We start with an antibody Fv set against YigI, a medium/long-chain acyl-CoA thioesterase from Bacillales.

The target reads: MNDTKVQYLENVRQDFETSPFWTFAGLQTQKLEEGSVELYLPYRKEYDNVRGTIHGGIYMSVLDTTMGMLCRSLGSDDVMTIQMATQFLKPVKEEAVYSRASVINRSRSTALVEAKLFNEKDEMVAHCTATFKLK

The starting design reads: VH: EVQLVQSGAEVKKPGSSVKVSCKASGGTFSKYAYSWVRQAPGQGLEWMGAIIPRVGYTNYAQKFQGRVTITADESTSTAYMELSSLRSEDTAVYYCARGRASTYAILYWGQGTLVTVSS VL: NFMLTQPHSVSESPGKTVTISCTRSSGSIKSYYVQWYQQRPGSAPTTVIYEASKRPSGVPDRFSGSIDSSSNSASLTISGLKTEDEADYYCQSLDFSSRYAVFGGGTKLTVL

Backbone model:
Amino acid sequence: MNDTKVQYLENVRQDFETSPFWTFAGLQTQKLEEGSVELYLPYRKEYDNVRGTIHGGIYMSVLDTTMGMLCRSLGSDDVMTIQMATQFLKPVKEEAVYSRASVINRSRSTALVEAKLFNEKDEMVAHCTATFKLK
Amino acid sequence: EVQLVQSGAEVKKPGSSVKVSCKASGGTFSKYAYSWVRQAPGQGLEWMGAIIPRVGYTNYAQKFQGRVTITADESTSTAYMELSSLRSEDTAVYYCARGRASTYAILYWGQGTLVTVSS
Amino acid sequence: NFMLTQPHSVSESPGKTVTISCTRSSGSIKSYYVQWYQQRPGSAPTTVIYEASKRPSGVPDRFSGSIDSSSNSASLTISGLKTEDEADYYCQSLDFSSRYAVFGGGTKLTVL
Repeated sequence: MNDTKVQYLENVRQDFETSPFWTFAGLQTQKLEEGSVELYLPYRKEYDNVRGTIHGGIYMSVLDTTMGMLCRSLGSDDVMTIQMATQFLKPVKEEAVYSRASVINRSRSTALVEAKLFNEKDEMVAHCTATFKLK
Repeated sequence: EVQLVQSGAEVKKPGSSVKVSCKASGGTFSKYAYSWVRQAPGQGLEWMGAIIPRVGYTNYAQKFQGRVTITADESTSTAYMELSSLRSEDTAVYYCARGRASTYAILYWGQGTLVTVSS
Repeated sequence: NFMLTQPHSVSESPGKTVTISCTRSSGSIKSYYVQWYQQRPGSAPTTVIYEASKRPSGVPDRFSGSIDSSSNSASLTISGLKTEDEADYYCQSLDFSSRYAVFGGGTKLTVL
């Protein structure tokens, strides 16, 4: 057991969970390990678009946060989204979503990552690839 | 080591206000939720509200809305709860508590502050 | 709003196992929102379980927590009961839309 790694990951969790966007959005950590992050977003009606389904911006916000947290879990002090490419596969109505992120490839200063968003029936509702700057 | 140290017991008259302090040590003060929980004699625990100092977010239980104010002073690592328009039913031990911001899971409790409201 | 219902009291002999239930009246009980607190007479509460099944440092592994989705309830299980376990036990959860924390009414555990 590595106490330094456990403490680092706990600090990452605290950083994200007390941030303004996290608090505003209502995100919840399901899993935080080096290179493996899962988040959960309980439903709120404020997420709805004009058609009564969850706004695509909410999908992207959960995916981006999940991947940012993933990149921090790798040991970087700071991370920045460079680019995201999102495929919206299914609408979500009045239910929670959860996300998983993983690394595709990393270099010293960048990471190529992916994240998937699922509904409560475990159906994938979005897929995202992204490039992050690692500092 | 995490410690939450509260101000001492108070005796108040009906209609007045009380402000209880909670000085936190250990960890980064602003990166937690600080809840206030009270317990009337012989009764259970009752959540009053919480603050997340990093973002200034406060939330109050409906029963106390309009009478309770929860604040934090990051420079002294101290959270405060002020309860106004005191009644005899407000006689209780008031606890501060520190925990996770997203779930209000409490991990650390203060020693409690007895507030007695009597004429 | 929702309520958390606990039995008013439970009792069991030293060395045995007790389970204290906490039933949520509406909305799904979710593991990330469930905490258990122990309060001995005259003392402040302490946390024995958070996020349904996690133990803070210093809490013995004979304390465990679980969720039963079919009954919409959480359980605190204490095995190998000791006289020092005699206390009031409170469950707590969160109303996600209002973000209010909600406590159960408490359960007095007597160790006979």

Every structure and binding verdict here comes from computation rather than experiment. Binder residues carry H: or L: for the heavy or light chain, target residues have no prefix, and numbering is sequential along each chain.

The heavy chain lies along the target's helical stretch from E10 to T23. The light chain rests tyrosines on the strand residues Q28 and Q30, and pairs L:E51 with R13.

Our first mutant changes Y to T at position H:32 and I to K at position H:52. The tyrosine leans on Q14, and the isoleucine grazes T23. The predicted call: worse. No reliable pose emerges, so we cannot say which mutation matters.

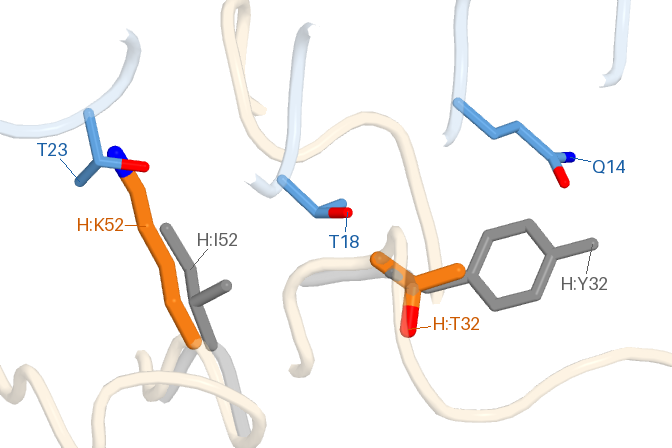
H:Y32 to T and H:I52 to K are overlaid on the earlier pose near Q14, T18 and T23, with old side chains gray, new ones orange and target residues blue. In every panel, a dashed line is a polar contact in that particular model; a bond that most other predictions lack is treated as absent in the text.

Next comes R to E at position H:100, where arginine forms a salt bridge with E10 and lies against R13. With glutamate in place, predicted binding falls. The pose is uncertain, but an acid facing E10 would plausibly be repelled.

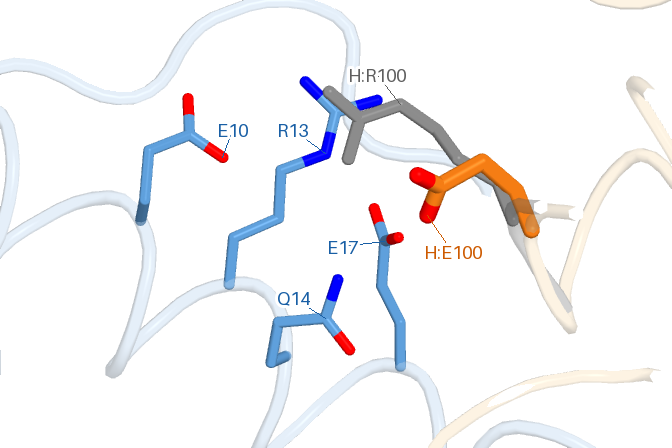
H:R100 to E is shown with E10, R13, Q14 and E17.

Now take R to K at both H:54 and L:99. H:R54 hydrogen-bonds to T18 and the D15 backbone, while L:R99 sits near the similarly charged R44. This mutant's affinity is estimated to be lower than the starting design's. Its contacts are unresolved, though lysine may fail to reproduce arginine's spread of hydrogen bonds.

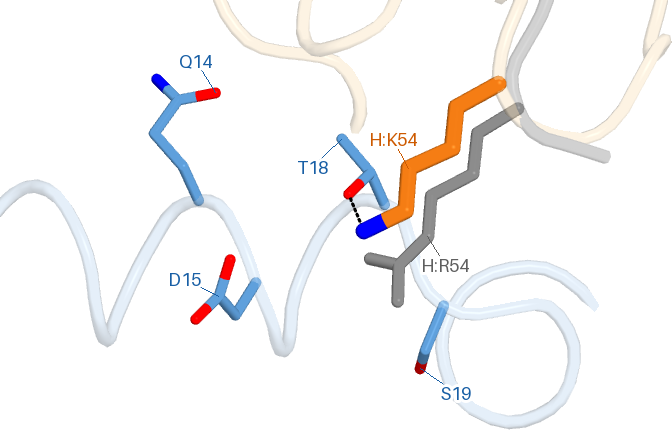
H:R54 to K appears beside Q14, D15, T18 and S19.

Suppose we put R to K at positions H:54 and H:100, the partners of T18 and E10. As a variant of the starting design, this is a weaker predicted binder. We have no trustworthy pose, but keeping the charges apparently isn't enough.

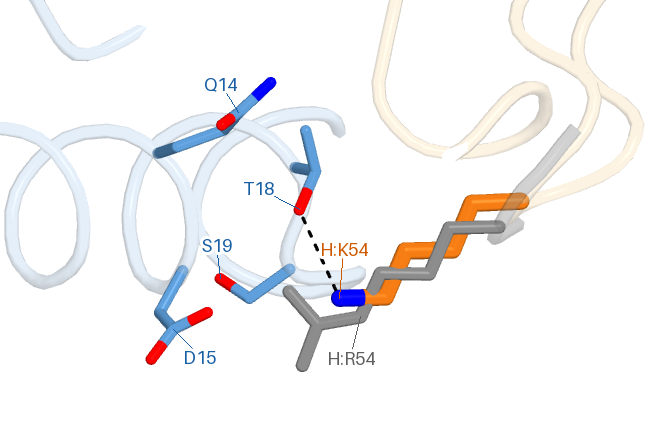
H:R54 to K is drawn with Q14, D15, T18 and S19.

What about R to L at position H:100, beside E10 and R13? In silico, it should lower affinity. The geometry is unsettled, but removing the repulsion with R13 probably doesn't repay losing the E10 bridge.

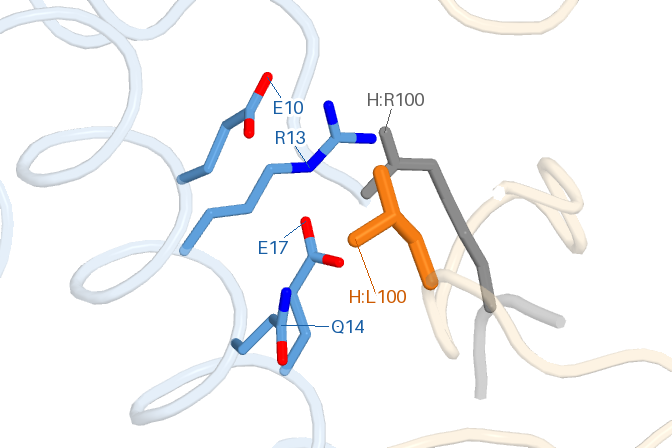
H:R100 to L appears among E10, R13, Q14 and E17.

Here we combine K to R at position H:31, which bridges to D15, with R to N at position H:54, which holds T18. The computed call: worse. Without a dependable pose, the two effects stay entangled.

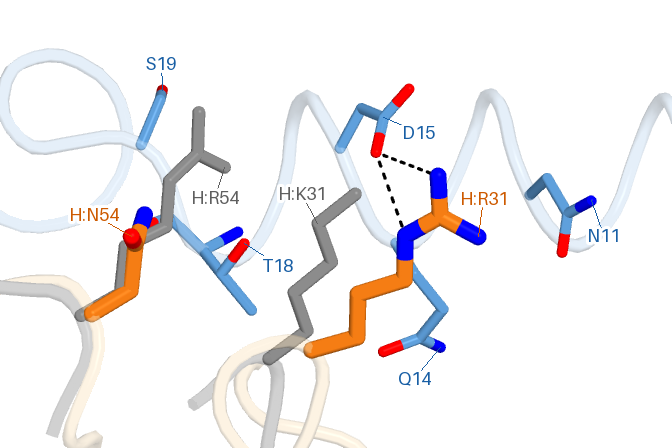
H:K31 to R and H:R54 to N are shown near N11, Q14, D15, T18 and S19.

Then we have R to N at position H:54 alone, at its contacts with D15, T18 and S19. With asparagine in place, modelled binding falls. Placement is again uncertain, but the shorter side chain may not reach those partners.

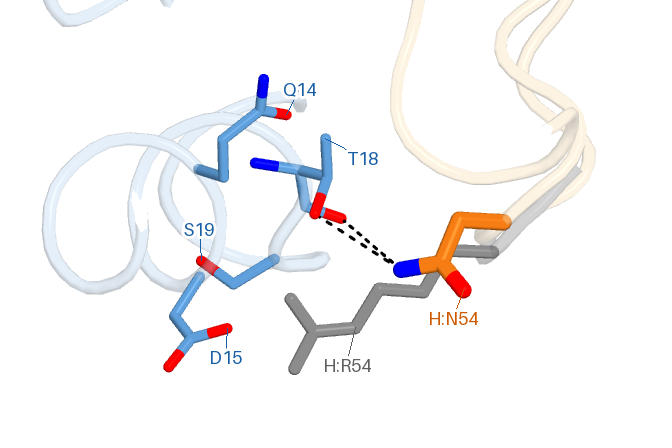
H:R54 to N sits beside Q14, D15, T18 and S19.

Still on the starting design, we change S to R at positions L:28 and L:31. Neither serine has a lasting target contact. Affinity is estimated to be far higher, and we carry both mutations forward. L:R28 forms a salt bridge with E120. L:R31 pairs with E38, lies against Y40 and Y98, and hydrogen-bonds to Q30 through backbone and side chain. The likely benefit is that this loop now reaches surface the serines leave unused.

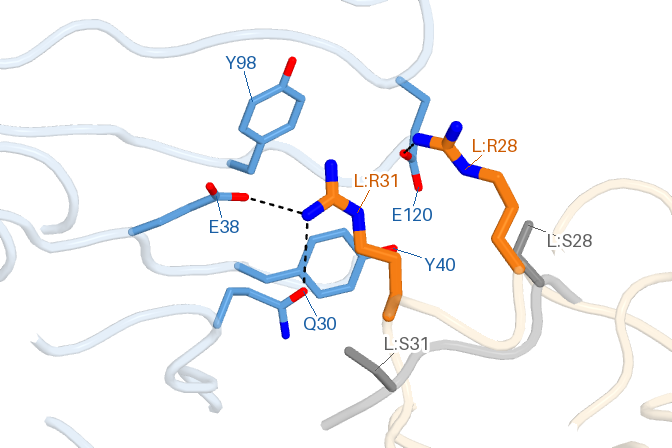
L:S28 and L:S31 to R are shown near Q30, E38, Y40, Y98 and E120, with the old binder overlaid on the new pose.

The next mutant has R to W at position H:100, the E10 partner, and A to S at position H:101, which brushes E17 and T18. As a variant of the best design so far, it is a weaker predicted binder. Tryptophan rests on E10 and Q14, and serine hydrogen-bonds to the E17 backbone. Those gains may not cover the lost salt bridge.

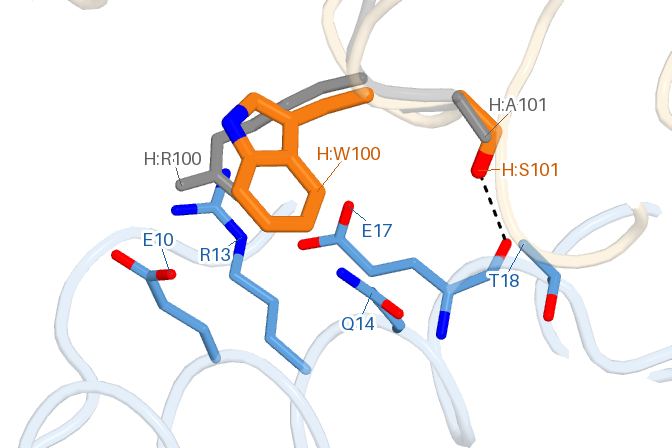
H:R100 to W and H:A101 to S appear with E10, R13, Q14, E17 and T18.

Consider S to E at position L:97 and S to G at position L:98, where neither serine steadily engages the target. In silico, the pair should raise affinity, so both stay. L:E97 lies against R44 and hydrogen-bonds to it through its own backbone, while L:R99 also settles against R44. Glycine makes only glancing contact, so perhaps its flexibility lets the loop fit.

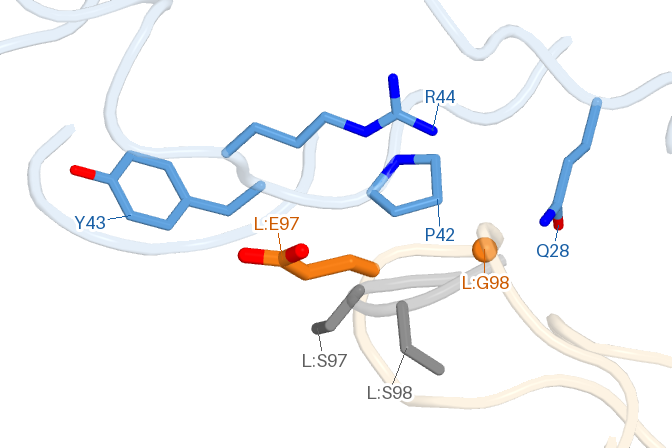
L:S97 to E and L:S98 to G are drawn with Q28, P42, Y43 and R44.

In that same loop, we take G to N at position L:98 and R to G at position L:99. The glycine skims Q28, P42 and R44, and the arginine touches R44 and bridges to E46. The predicted call: far worse. Neither replacement holds a contact, and L:E97 loses R44, suggesting that the loop's grip comes undone.

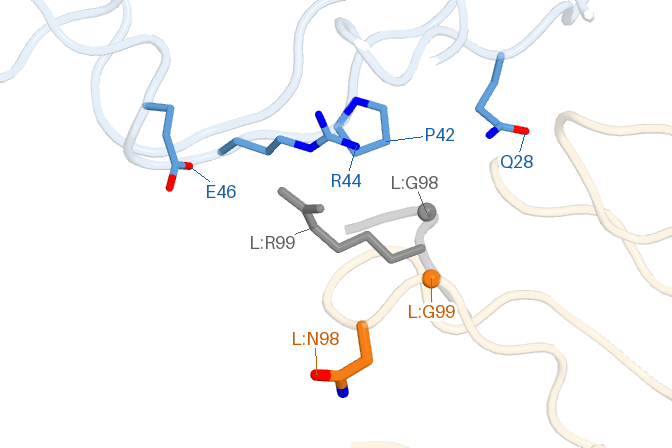
L:G98 to N and L:R99 to G appear near Q28, P42, R44 and E46.

Now we change S to R at position H:102 and K to D at position L:54. The serine hydrogen-bonds to E17, and the lysine sits near the positive R13. With both mutations in place, expected binding falls sharply. H:R102 presses against E17 and W22 but brings its charge close to R44, while L:D54 finds no steady partner. Crowding and repulsion at H:102 could be responsible, though neither mutation is tested alone.

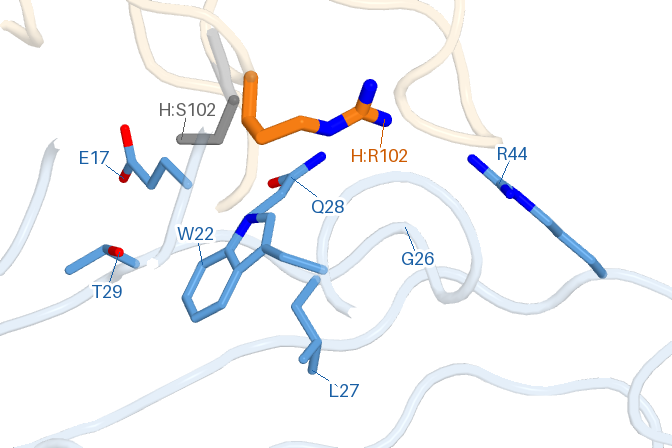
H:S102 to R is shown with surrounding residues including E17, W22, Q28 and R44.

Next are R to T at position L:28 and R to Y at position L:31, the partners of E120 and E38. Affinity is estimated to be close to that of the best design so far, which keeps its arginines. Both salt bridges vanish, but L:Y31 retains the backbone hydrogen bond to Q30 and lies against Q30 and Y40. Covering this strand surface may therefore matter more than charge.

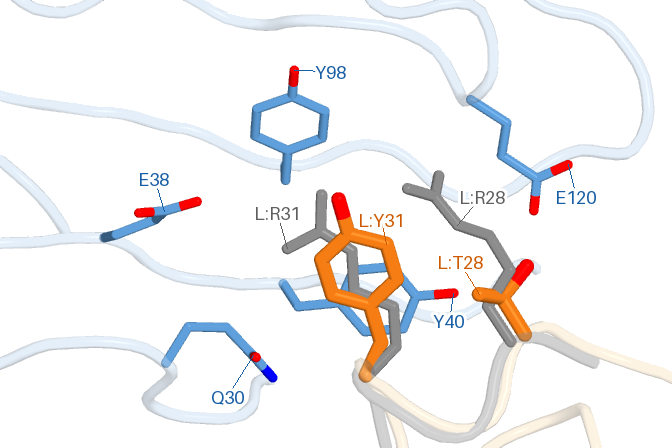
L:R28 to T and L:R31 to Y appear with Q30, E38, Y40, Y98 and E120.

Take G to D at position L:98, where glycine lightly touches Q28, P42 and R44. As a variant of the best design so far, this is modelled as a weaker binder. Aspartate makes no lasting contact, and L:Y32 slips off Y40. That fits a loop that prefers glycine's freedom here.

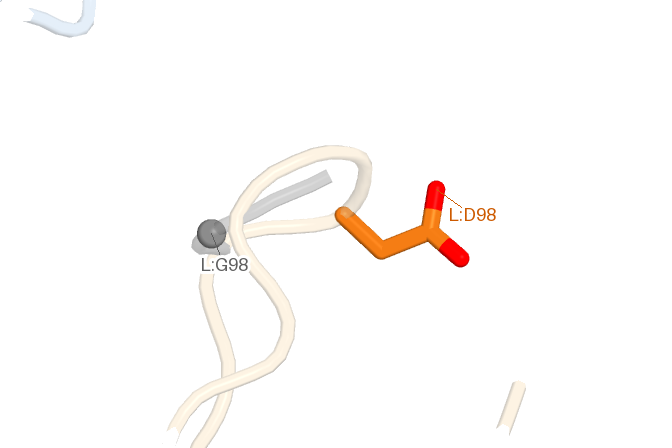
L:G98 to D is shown with the old binder overlaid on the new pose and no target residue close enough to draw.

Now comes F to N at position L:96, where phenylalanine just grazes P42. In silico, this should raise affinity, and we keep it. Asparagine only brushes P42 and Y43, so local contacts don't explain the gain. Farther away, H:K31 gains a backbone hydrogen bond to Q14, and H:S102 switches its hydrogen bond from E17 to W22.

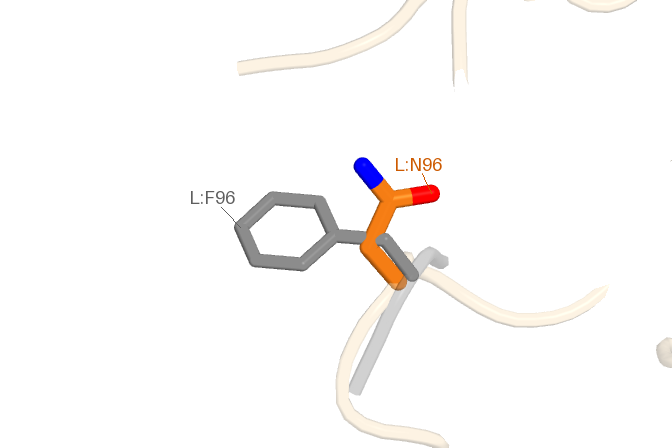
L:F96 to N is shown with no target residue near enough to draw.

The best design overall carries L:R28, L:R31, L:N96, L:E97 and L:G98, and is predicted to bind far better than the start.

Its sequence reads: VH: EVQLVQSGAEVKKPGSSVKVSCKASGGTFSKYAYSWVRQAPGQGLEWMGAIIPRVGYTNYAQKFQGRVTITADESTSTAYMELSSLRSEDTAVYYCARGRASTYAILYWGQGTLVTVSS VL: NFMLTQPHSVSESPGKTVTISCTRSSGRIKRYYVQWYQQRPGSAPTTVIYEASKRPSGVPDRFSGSIDSSSNSASLTISGLKTEDEADYYCQSLDNEGRYAVFGGGTKLTVL

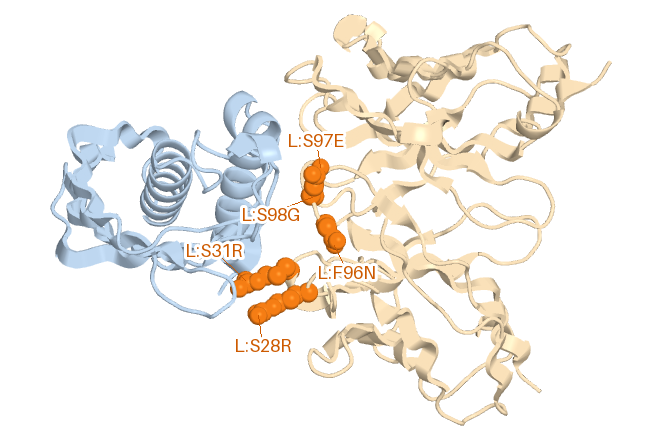
The final complex has the target in pale blue, the binder in pale orange and side chains that differ from the start as orange spheres.

So what does this target want? Along the helices, the predictions favor arginine at H:54 for hydrogen bonds to D15 and T18, and at H:100 for pairing with E10. On the strands, they favor a large side chain at L:31 reaching Q30 and Y40, with arginines at L:28 and L:31 or threonine and tyrosine serving about equally. Near R44, they favor asparagine over phenylalanine at L:96, followed by glutamate, glycine and an arginine that reaches E46.

They argue against replacing either of those heavy-chain arginines or giving L:98 a side chain. More tentatively, since the evidence comes from paired mutations, they also discourage stripping L:99 of its side chain or putting a bulky positive residue at H:102.